# Side-chain swaps in an antibody against an AHH domain-containing protein

The target is an AHH domain-containing protein from Cystobacterineae.

Target sequence: MDAEGPEHHIATDKWTDATHSGGPWTPKFQRIFDRAGMSLNDPANKVRVKGHQGPHPQAYHERIYERLDEATKGCSSIQQCQKVLTAELQRLAKLLSTEGSSLNKLVTRSP

Starting antibody Fv, numbered sequentially along each chain: VH: QVQLVQSGAEVKKPGSSVKVSCKASGYTFSYLYIHWVRQAPGQGLEWIGYIDADVDVIEYNQKFKDKATITADESTNTAYMELSSLRSEDTAVYYCARFLDEHTYWGQGTLVTVSS VL: DIQMTQSPSTLSASVGDRVTITCSASSSIQFLHWYQQKPGKAPKLLIYTTDSLKSGVPARFSGSGSGTEFTLTISSLQPDDFATYYCHQDLLSPWTFGQGTKVEVK

Predicted structure:
Amino acid sequence: MDAEGPEHHIATDKWTDATHSGGPWTPKFQRIFDRAGMSLNDPANKVRVKGHQGPHPQAYHERIYERLDEATKGCSSIQQCQKVLTAELQRLAKLLSTEGSSLNKLVTRSP
Amino acid sequence: QVQLVQSGAEVKKPGSSVKVSCKASGYTFSYLYIHWVRQAPGQGLEWIGYIDADVDVIEYNQKFKDKATITADESTNTAYMELSSLRSEDTAVYYCARFLDEHTYWGQGTLVTVSS
Amino acid sequence: DIQMTQSPSTLSASVGDRVTITCSASSSIQFLHWYQQKPGKAPKLLIYTTDSLKSGVPARFSGSGSGTEFTLTISSLQPDDFATYYCHQDLLSPWTFGQGTKVEVK
Repeated sequence: MDAEGPEHHIATDKWTDATHSGGPWTPKFQRIFDRAGMSLNDPANKVRVKGHQGPHPQAYHERIYERLDEATKGCSSIQQCQKVLTAELQRLAKLLSTEGSSLNKLVTRSP
Repeated sequence: QVQLVQSGAEVKKPGSSVKVSCKASGYTFSYLYIHWVRQAPGQGLEWIGYIDADVDVIEYNQKFKDKATITADESTNTAYMELSSLRSEDTAVYYCARFLDEHTYWGQGTLVTVSS
Repeated sequence: DIQMTQSPSTLSASVGDRVTITCSASSSIQFLHWYQQKPGKAPKLLIYTTDSLKSGVPARFSGSGSGTEFTLTISSLQPDDFATYYCHQDLLSPWTFGQGTKVEVK
């Protein structure tokens, strides 16, 4: 498959947007990933999106956090949490790559 | 307690349409994400499509693209599926469901009977 | 499309039997889910992500597999377990179910 642009994190590992994005997001994502024994640099947390433009707005990070939190809430072992987190990250990657989705629009700055 | 509550059974004539509702209740839902699945009498389960209203995504099984129309109203936390140009082979139980691993929930099903 | 084929289609068993149902995918999938359905009722999730038991499901149910081959096992069949079982993949659209396996009284 042809790669389109550089890889980007689904759940951010950068807090540089904290002053304009509603707070530091990486510690919130790190808590979720720690329960799964996964690094924020895990390949499952990366996606390539045509026309990607950063930095991402607060609405983007809020939606990513809500989905990851809801999907992983109540998982009971590292192995179970890892499977559930991986599955949700795959769904988010698909949504981010879907032109016209509100999530895609947030990362491509589409009007 | 999370529930998906569907509208009641319908008896319809061939050529007409029907709209089935699926109301999500329980304040643990942070976004409206609903799939539709059909089960014809004595048959298995067939995925029709889904709506993710929070991100404006609707996806259909190609088999049902010209039969089903899925919509949602976020203000009432309700998803809808409309079936058009009904025929006798559209007789089935139609389920709404939220597929989210441990947090998977099904509606009770809506029987649609198409009878001339 | 990823096709899901269950085996057997019907299984006659007695209380206490070990029951195994298989599900084959036409191409490799990462996670598979299992549902139980009784007549007149909506399906009920038993196992998600191949081998994770949903809360409240008895420990006699287990799942395993990877790639294209998956199994549901009931270690000692109970009267409540006579039902139809479906496997389900949600990796690629269209999301597909197996055709079902009916477990009935011998």

All structures and outcomes here are computed predictions, not experimental measurements.

## 1. Light-chain D51Q + S93Q

Problem: The starting antibody is the first template, the design a variant must beat. How does light-chain D51Q + S93Q compare?

Solution: It ranks far worse. In the template, D51 in CDR-L2 forms a salt bridge with target K83, while S93 in CDR-L3 only grazes target K94. Losing the charge pair is a plausible cause, but the swaps come together and the variant cannot be placed reliably.

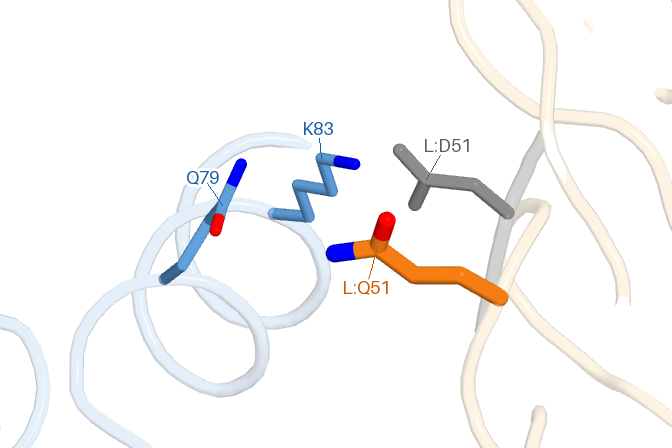
Light-chain D51Q near target Q79 and K83, with the old side chain gray, the new one orange and target residues blue. The close-ups each come from a single predicted structure, whose polar contacts are dashed; a bond that most other predictions lack is treated as absent in the text.

## 2. Light-chain D51N + S52G

Problem: What follows from light-chain D51N + S52G, both in CDR-L2?

Solution: A large predicted loss, with no dependable pose. Asparagine keeps the size of D51 but lacks the charge that pairs with target K83. S52 hardly reaches target Q80, though glycine could also loosen the loop.

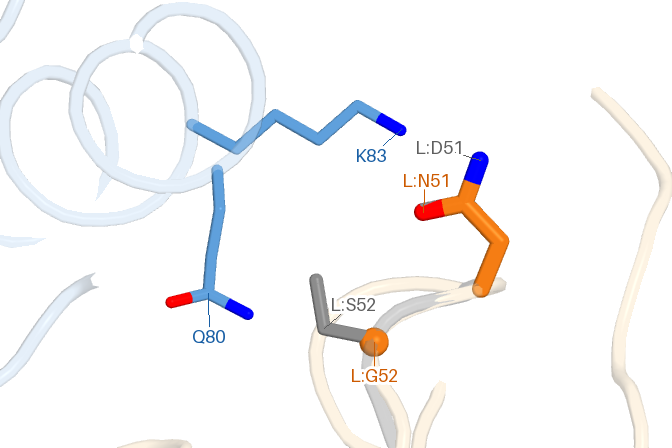
Light-chain D51N + S52G overlaid on the template's pose, with target Q80 and K83.

## 3. Heavy-chain S30D + light-chain D51N + S93N

Problem: How does heavy-chain S30D fare alongside light-chain D51N + S93N?

Solution: The variant is predicted to bind far worse, and its placement is uncertain. S30 in CDR-H1 hydrogen-bonds to target E70, which might repel an aspartate. The charge facing target K83 also disappears again, so no single swap can be blamed.

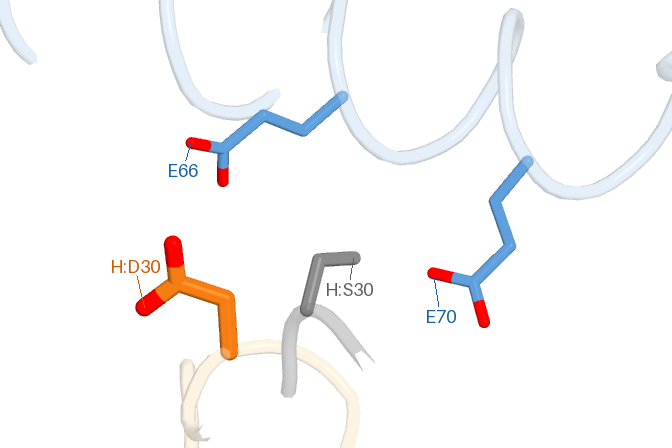
Heavy-chain S30D overlaid on the template's pose, with target E66 and E70.

## 4. Heavy-chain V57G + L100H

Problem: What does heavy-chain V57G + L100H do?

Solution: It is predicted to weaken binding sharply. V57 in CDR-H2 rests against target L95 and S101, and L100 in CDR-H3 against target E70. Glycine removes one hydrophobic side chain and histidine makes the other polar, so packing probably suffers, although the new contacts are unresolved.

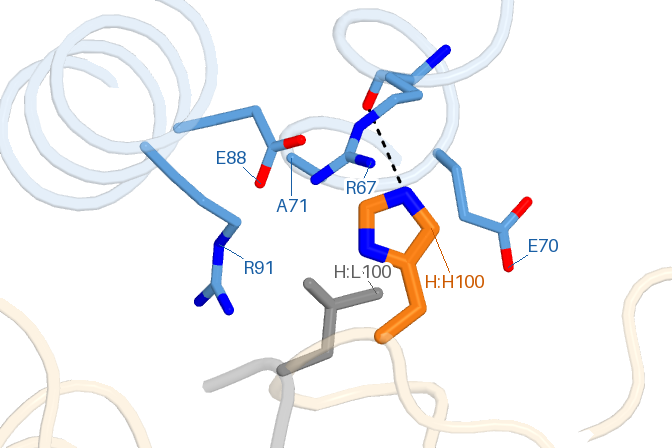
Heavy-chain L100H among target R67, E70, A71, E88 and R91.

## 5. Heavy-chain Y31R

Problem: Where does heavy-chain Y31R, in CDR-H1, rank?

Solution: It ranks worse. The tyrosine lies against target R67. Arginine keeps that contact and adds salt bridges with target E70 and E88, but brings its positive charge close to R67. Repulsion, or loss of the ring, may outweigh the new bridges.

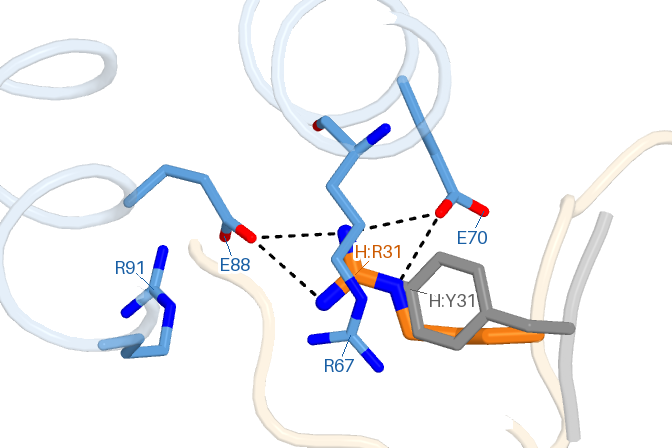
Heavy-chain Y31R with target R67, E70, E88 and R91.

## 6. Light-chain Q30H

Problem: What is the effect of light-chain Q30H, in CDR-L1?

Solution: Predicted binding is much weaker. Glutamine hydrogen-bonds to target Q90, and the stiffer histidine may be unable to reproduce that geometry. No trustworthy pose is available to check this.

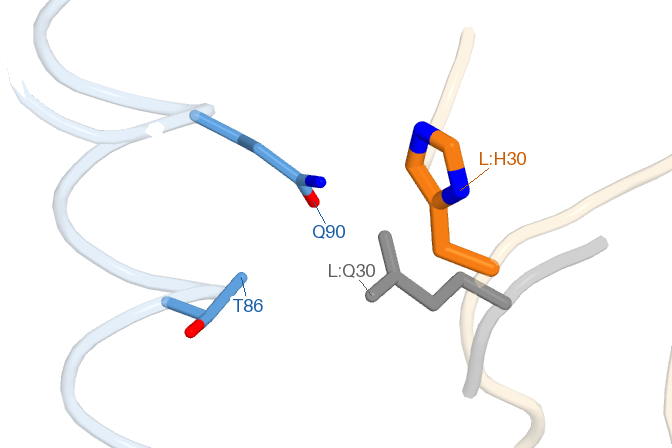
Light-chain Q30H beside target T86 and Q90.

## 7. Light-chain S93Y

Problem: Light-chain S93Y puts an aromatic ring in CDR-L3. What happens?

Solution: The variant ranks far worse and has no settled position on the target. Serine only brushes target K94, so lost contacts explain little. Tyrosine may simply be too bulky here.

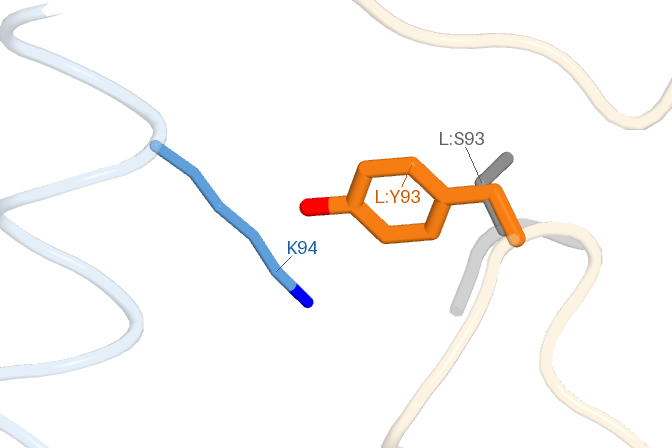
Light-chain S93Y beside target K94.

## 8. Heavy-chain R98K

Problem: Heavy-chain R98K exchanges one positive residue for another in CDR-H3. How does it fare?

Solution: The predicted loss is large. R98 forms a salt bridge with target E70. The variant's geometry is uncertain, but charge alone appears insufficient: lysine lacks arginine's reach and its flat, hydrogen-bonding guanidinium group.

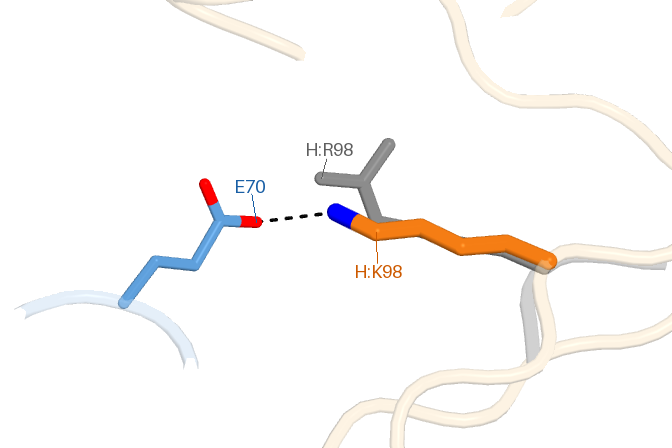
Heavy-chain R98K beside target E70.

## 9. Light-chain Y48M

Problem: What comes of the framework swap light-chain Y48M?

Solution: It is predicted to weaken binding greatly, leaving the pose in doubt. Tyrosine both hydrogen-bonds to target Q80 and sits against target V84. Methionine is hydrophobic but has neither ring nor hydroxyl, so it probably cannot do both jobs.

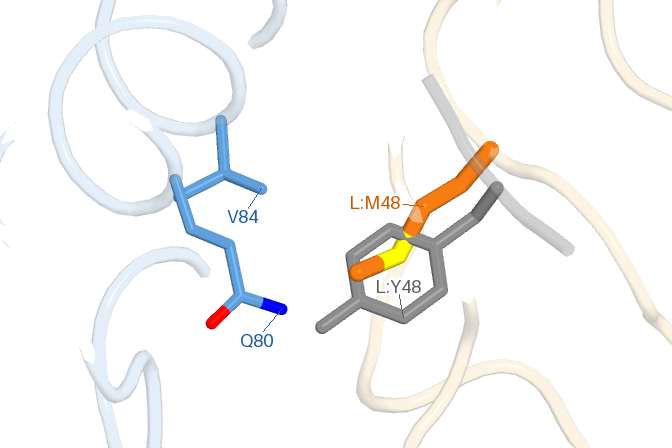
Light-chain Y48M with target Q80 and V84.

## 10. Heavy-chain Y33E

Problem: Does heavy-chain Y33E, in CDR-H1, help or hurt?

Solution: The variant ranks worse. Y33 makes only glancing contact with target R91. Glutamate could in principle pair with that arginine, but no reliable arrangement emerges. The ring may instead be needed to support the surrounding loops.

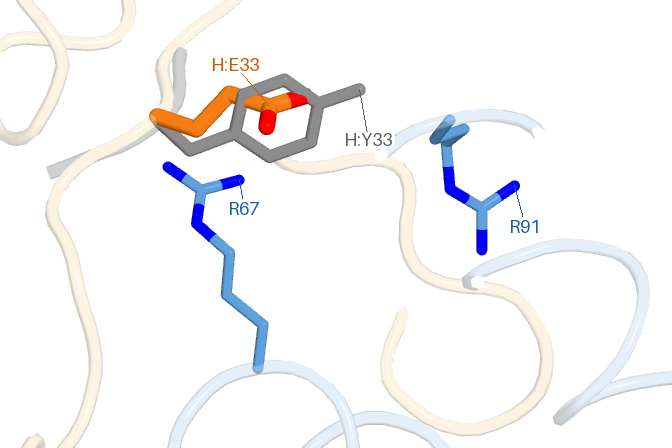
Heavy-chain Y33E with target R67 and R91.

## 11. Heavy-chain R98K + light-chain D51E + L91A

Problem: What results when heavy-chain R98K joins light-chain D51E + L91A?

Solution: A large predicted loss, with the new contacts undetermined. The swaps alter the salt-bridge partners of target E70 and K83 while keeping their charges, and L91 in CDR-L3 has no consistent contact to lose. R98K is very damaging alone, so little can be concluded about the other two.

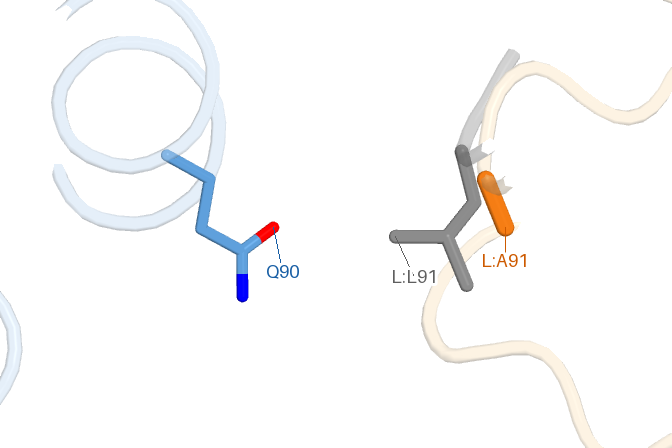
Light-chain L91A overlaid on the template's pose, with target Q90.

## 12. Heavy-chain D52K

Problem: How does heavy-chain D52K, in CDR-H2, compare with the template?

Solution: It ranks far worse. D52 pairs with target R67, and lysine would presumably turn that attraction into repulsion, though the variant cannot be positioned with confidence.

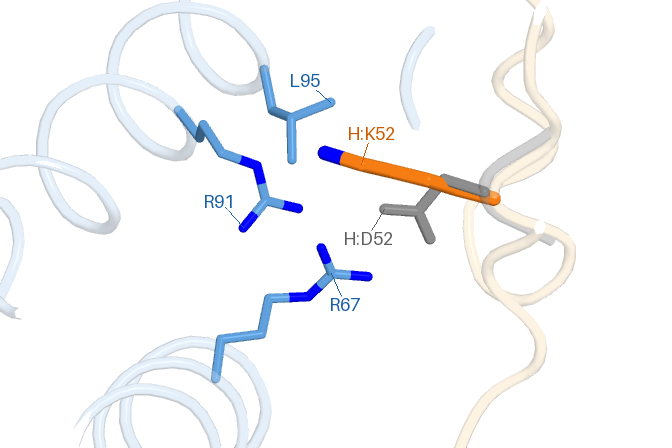
Heavy-chain D52K overlaid on the template's pose, with target R67, R91 and L95.

## 13. Heavy-chain E102L

Problem: What does heavy-chain E102L do in CDR-H3?

Solution: It is predicted to strengthen binding greatly. Glutamate makes no lasting contact, whereas leucine nestles against target C75 and V84, and neighbouring heavy-chain H103 gains contact with target A71. This nonpolar patch likely suits leucine better than a charge that is costly to bury. The variant becomes the template.

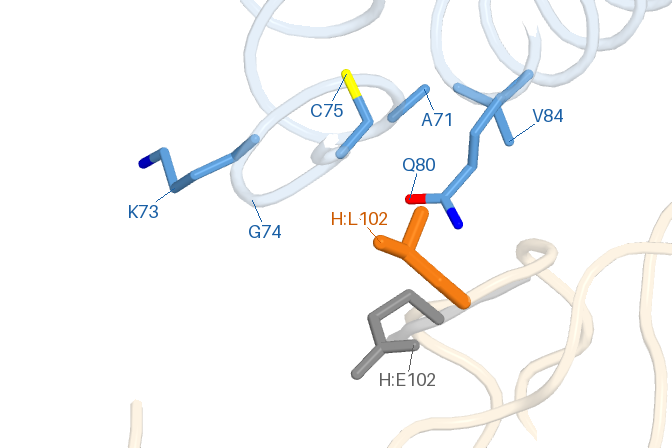
Heavy-chain E102L among target A71, K73, G74, C75, Q80 and V84.

## 14. Heavy-chain L102F + light-chain L91V

Problem: Where does heavy-chain L102F + light-chain L91V rank?

Solution: It ranks worse than the new template. Phenylalanine keeps target C75 and V84 and adds G74, while heavy-chain V55 reaches target L103. However, valine loses the faint contacts of L91 with target A87, Q90, R91 and K94, and light-chain F31 stops packing against target K83 and T86. The light-chain losses may outweigh the additions, and either swap could be responsible.

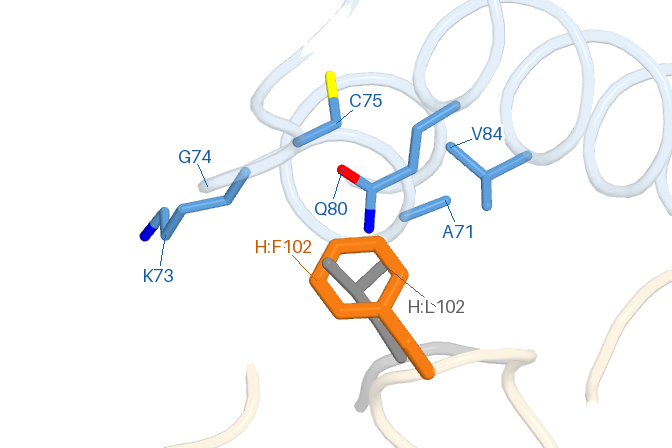
Heavy-chain L102F among target A71, K73, G74, C75, Q80 and V84.

## 15. Heavy-chain D101L + light-chain F31Y

Problem: What is the effect of heavy-chain D101L + light-chain F31Y?

Solution: Predicted binding is about unchanged, and the template stays. In CDR-H3, leucine keeps the contact with target V84 but gives up a salt bridge with target R91. In CDR-L1, F31 lies against target K83, T86 and A87, whereas tyrosine merely skims A87 and Q90. Target R91 finds other heavy-chain partners, which may compensate: a hydrogen bond from Y31, packing from Y33 and a salt bridge from D52.

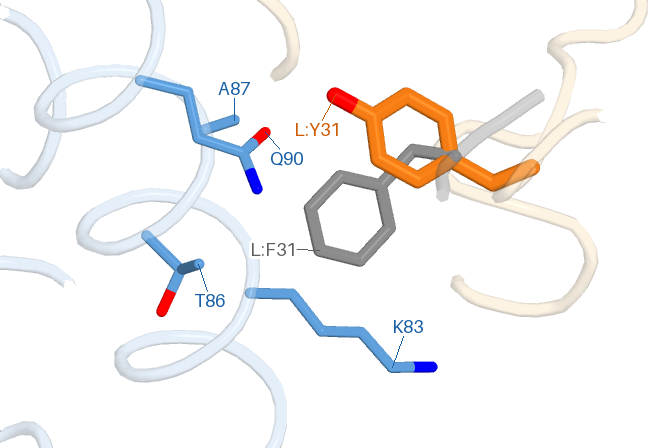
Light-chain F31Y with target K83, T86, A87 and Q90.

## 16. Heavy-chain V55E + light-chain S52D

Problem: How does heavy-chain V55E + light-chain S52D fare?

Solution: It is predicted to bind better and becomes the template. In CDR-H2, E55 retains valine's contact with target L95 and its backbone hydrogen bond with target S102. It adds a salt bridge with target R63, lies against target S102 and L103, and hydrogen-bonds to their backbone. In CDR-L2, where serine made only marginal contact, D52 meets target Q80 and pairs with K83. Both acids find positive partners, so either or both may account for the gain.

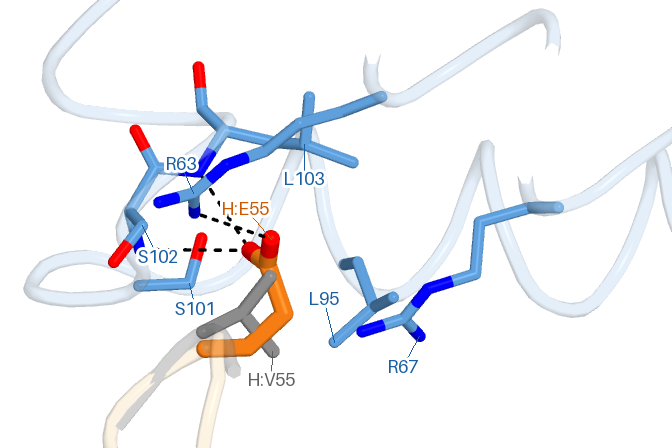
Heavy-chain V55E among target R63, R67, L95, S101, S102 and L103.

## 17. Heavy-chain Y27D + D56G + light-chain W95S

Problem: What follows from heavy-chain Y27D + D56G together with light-chain W95S?

Solution: A predicted gain, and all three swaps are carried forward. Y27 (CDR-H1), D56 (CDR-H2) and W95 (CDR-L3) only graze target E70, S102 and K94, respectively, and their replacements make no persistent contact. Elsewhere, heavy-chain L100 gains packing against target E70 and R91, and light-chain D90 forms a salt bridge with R91. Smaller side chains may let the loops settle differently, but no individual swap can take the credit.

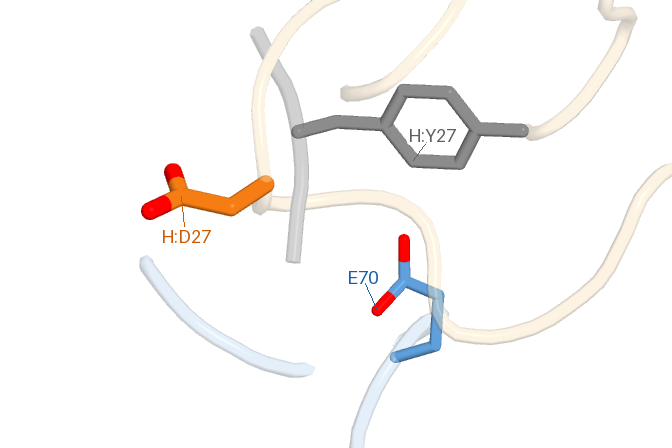
Heavy-chain Y27D with target E70.

## 18. Light-chain D52E

Problem: Light-chain D52E lengthens an acidic side chain in CDR-L2. What happens?

Solution: The variant ranks about level, so the template keeps aspartate. Both acids touch target Q80 and form a salt bridge with target K83, suggesting that this position tolerates either length.

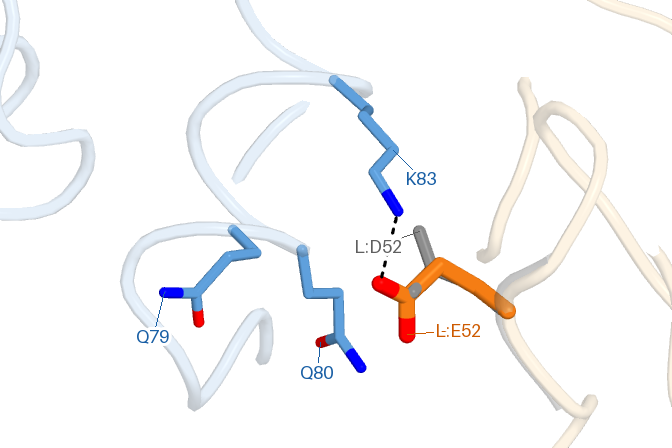
Light-chain D52E with target Q79, Q80 and K83.

## The final design and what the target wants

Variant 17 is the best overall and ranks far better than the start, with a confidently predicted interface. It carries heavy-chain Y27D + V55E + D56G + E102L and light-chain S52D + W95S.

Final sequence: VH: QVQLVQSGAEVKKPGSSVKVSCKASGDTFSYLYIHWVRQAPGQGLEWIGYIDADEGVIEYNQKFKDKATITADESTNTAYMELSSLRSEDTAVYYCARFLDLHTYWGQGTLVTVSS VL: DIQMTQSPSTLSASVGDRVTITCSASSSIQFLHWYQQKPGKAPKLLIYTTDDLKSGVPARFSGSGSGTEFTLTISSLQPDDFATYYCHQDLLSPSTFGQGTKVEVK

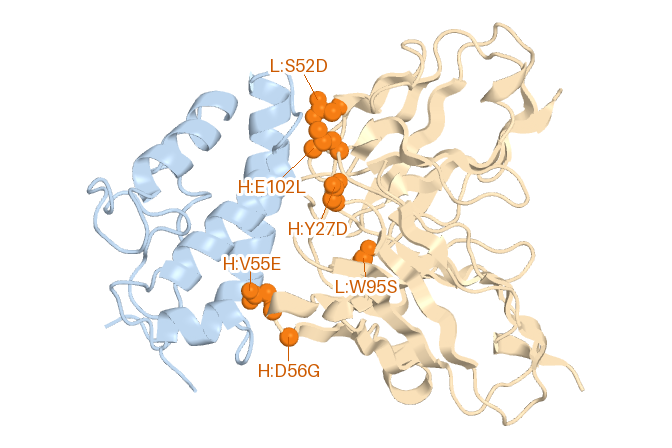
The final complex, with the target pale blue, the antibody pale orange and side chains that differ from the start as orange spheres.

The predictions favor acids facing the target's positive residues. Heavy-chain D52, E55 and E59 meet target R67, R63 and K94, respectively. Light-chain D51 and either acid at light-chain 52 meet target K83. Light-chain D90 and heavy-chain D101 share target R91, although D101 appears replaceable when other partners step in. Opposite target E70, heavy-chain 98 favors arginine over lysine.

They also favor nonpolar packing, especially heavy-chain L102 against target C75 and V84, accompanied by heavy-chain V57 and L100 and light-chain F31 and L91. Tyrosine is preferred at heavy-chain 31 and light-chain 48, and glutamine at light-chain 30, facing target Q90.

The predictions argue against positive charge near target R67, a bulky ring at light-chain 93 and glutamate at heavy-chain 33. Every variant that changes light-chain D51 also ranks far worse, though always in company with other swaps.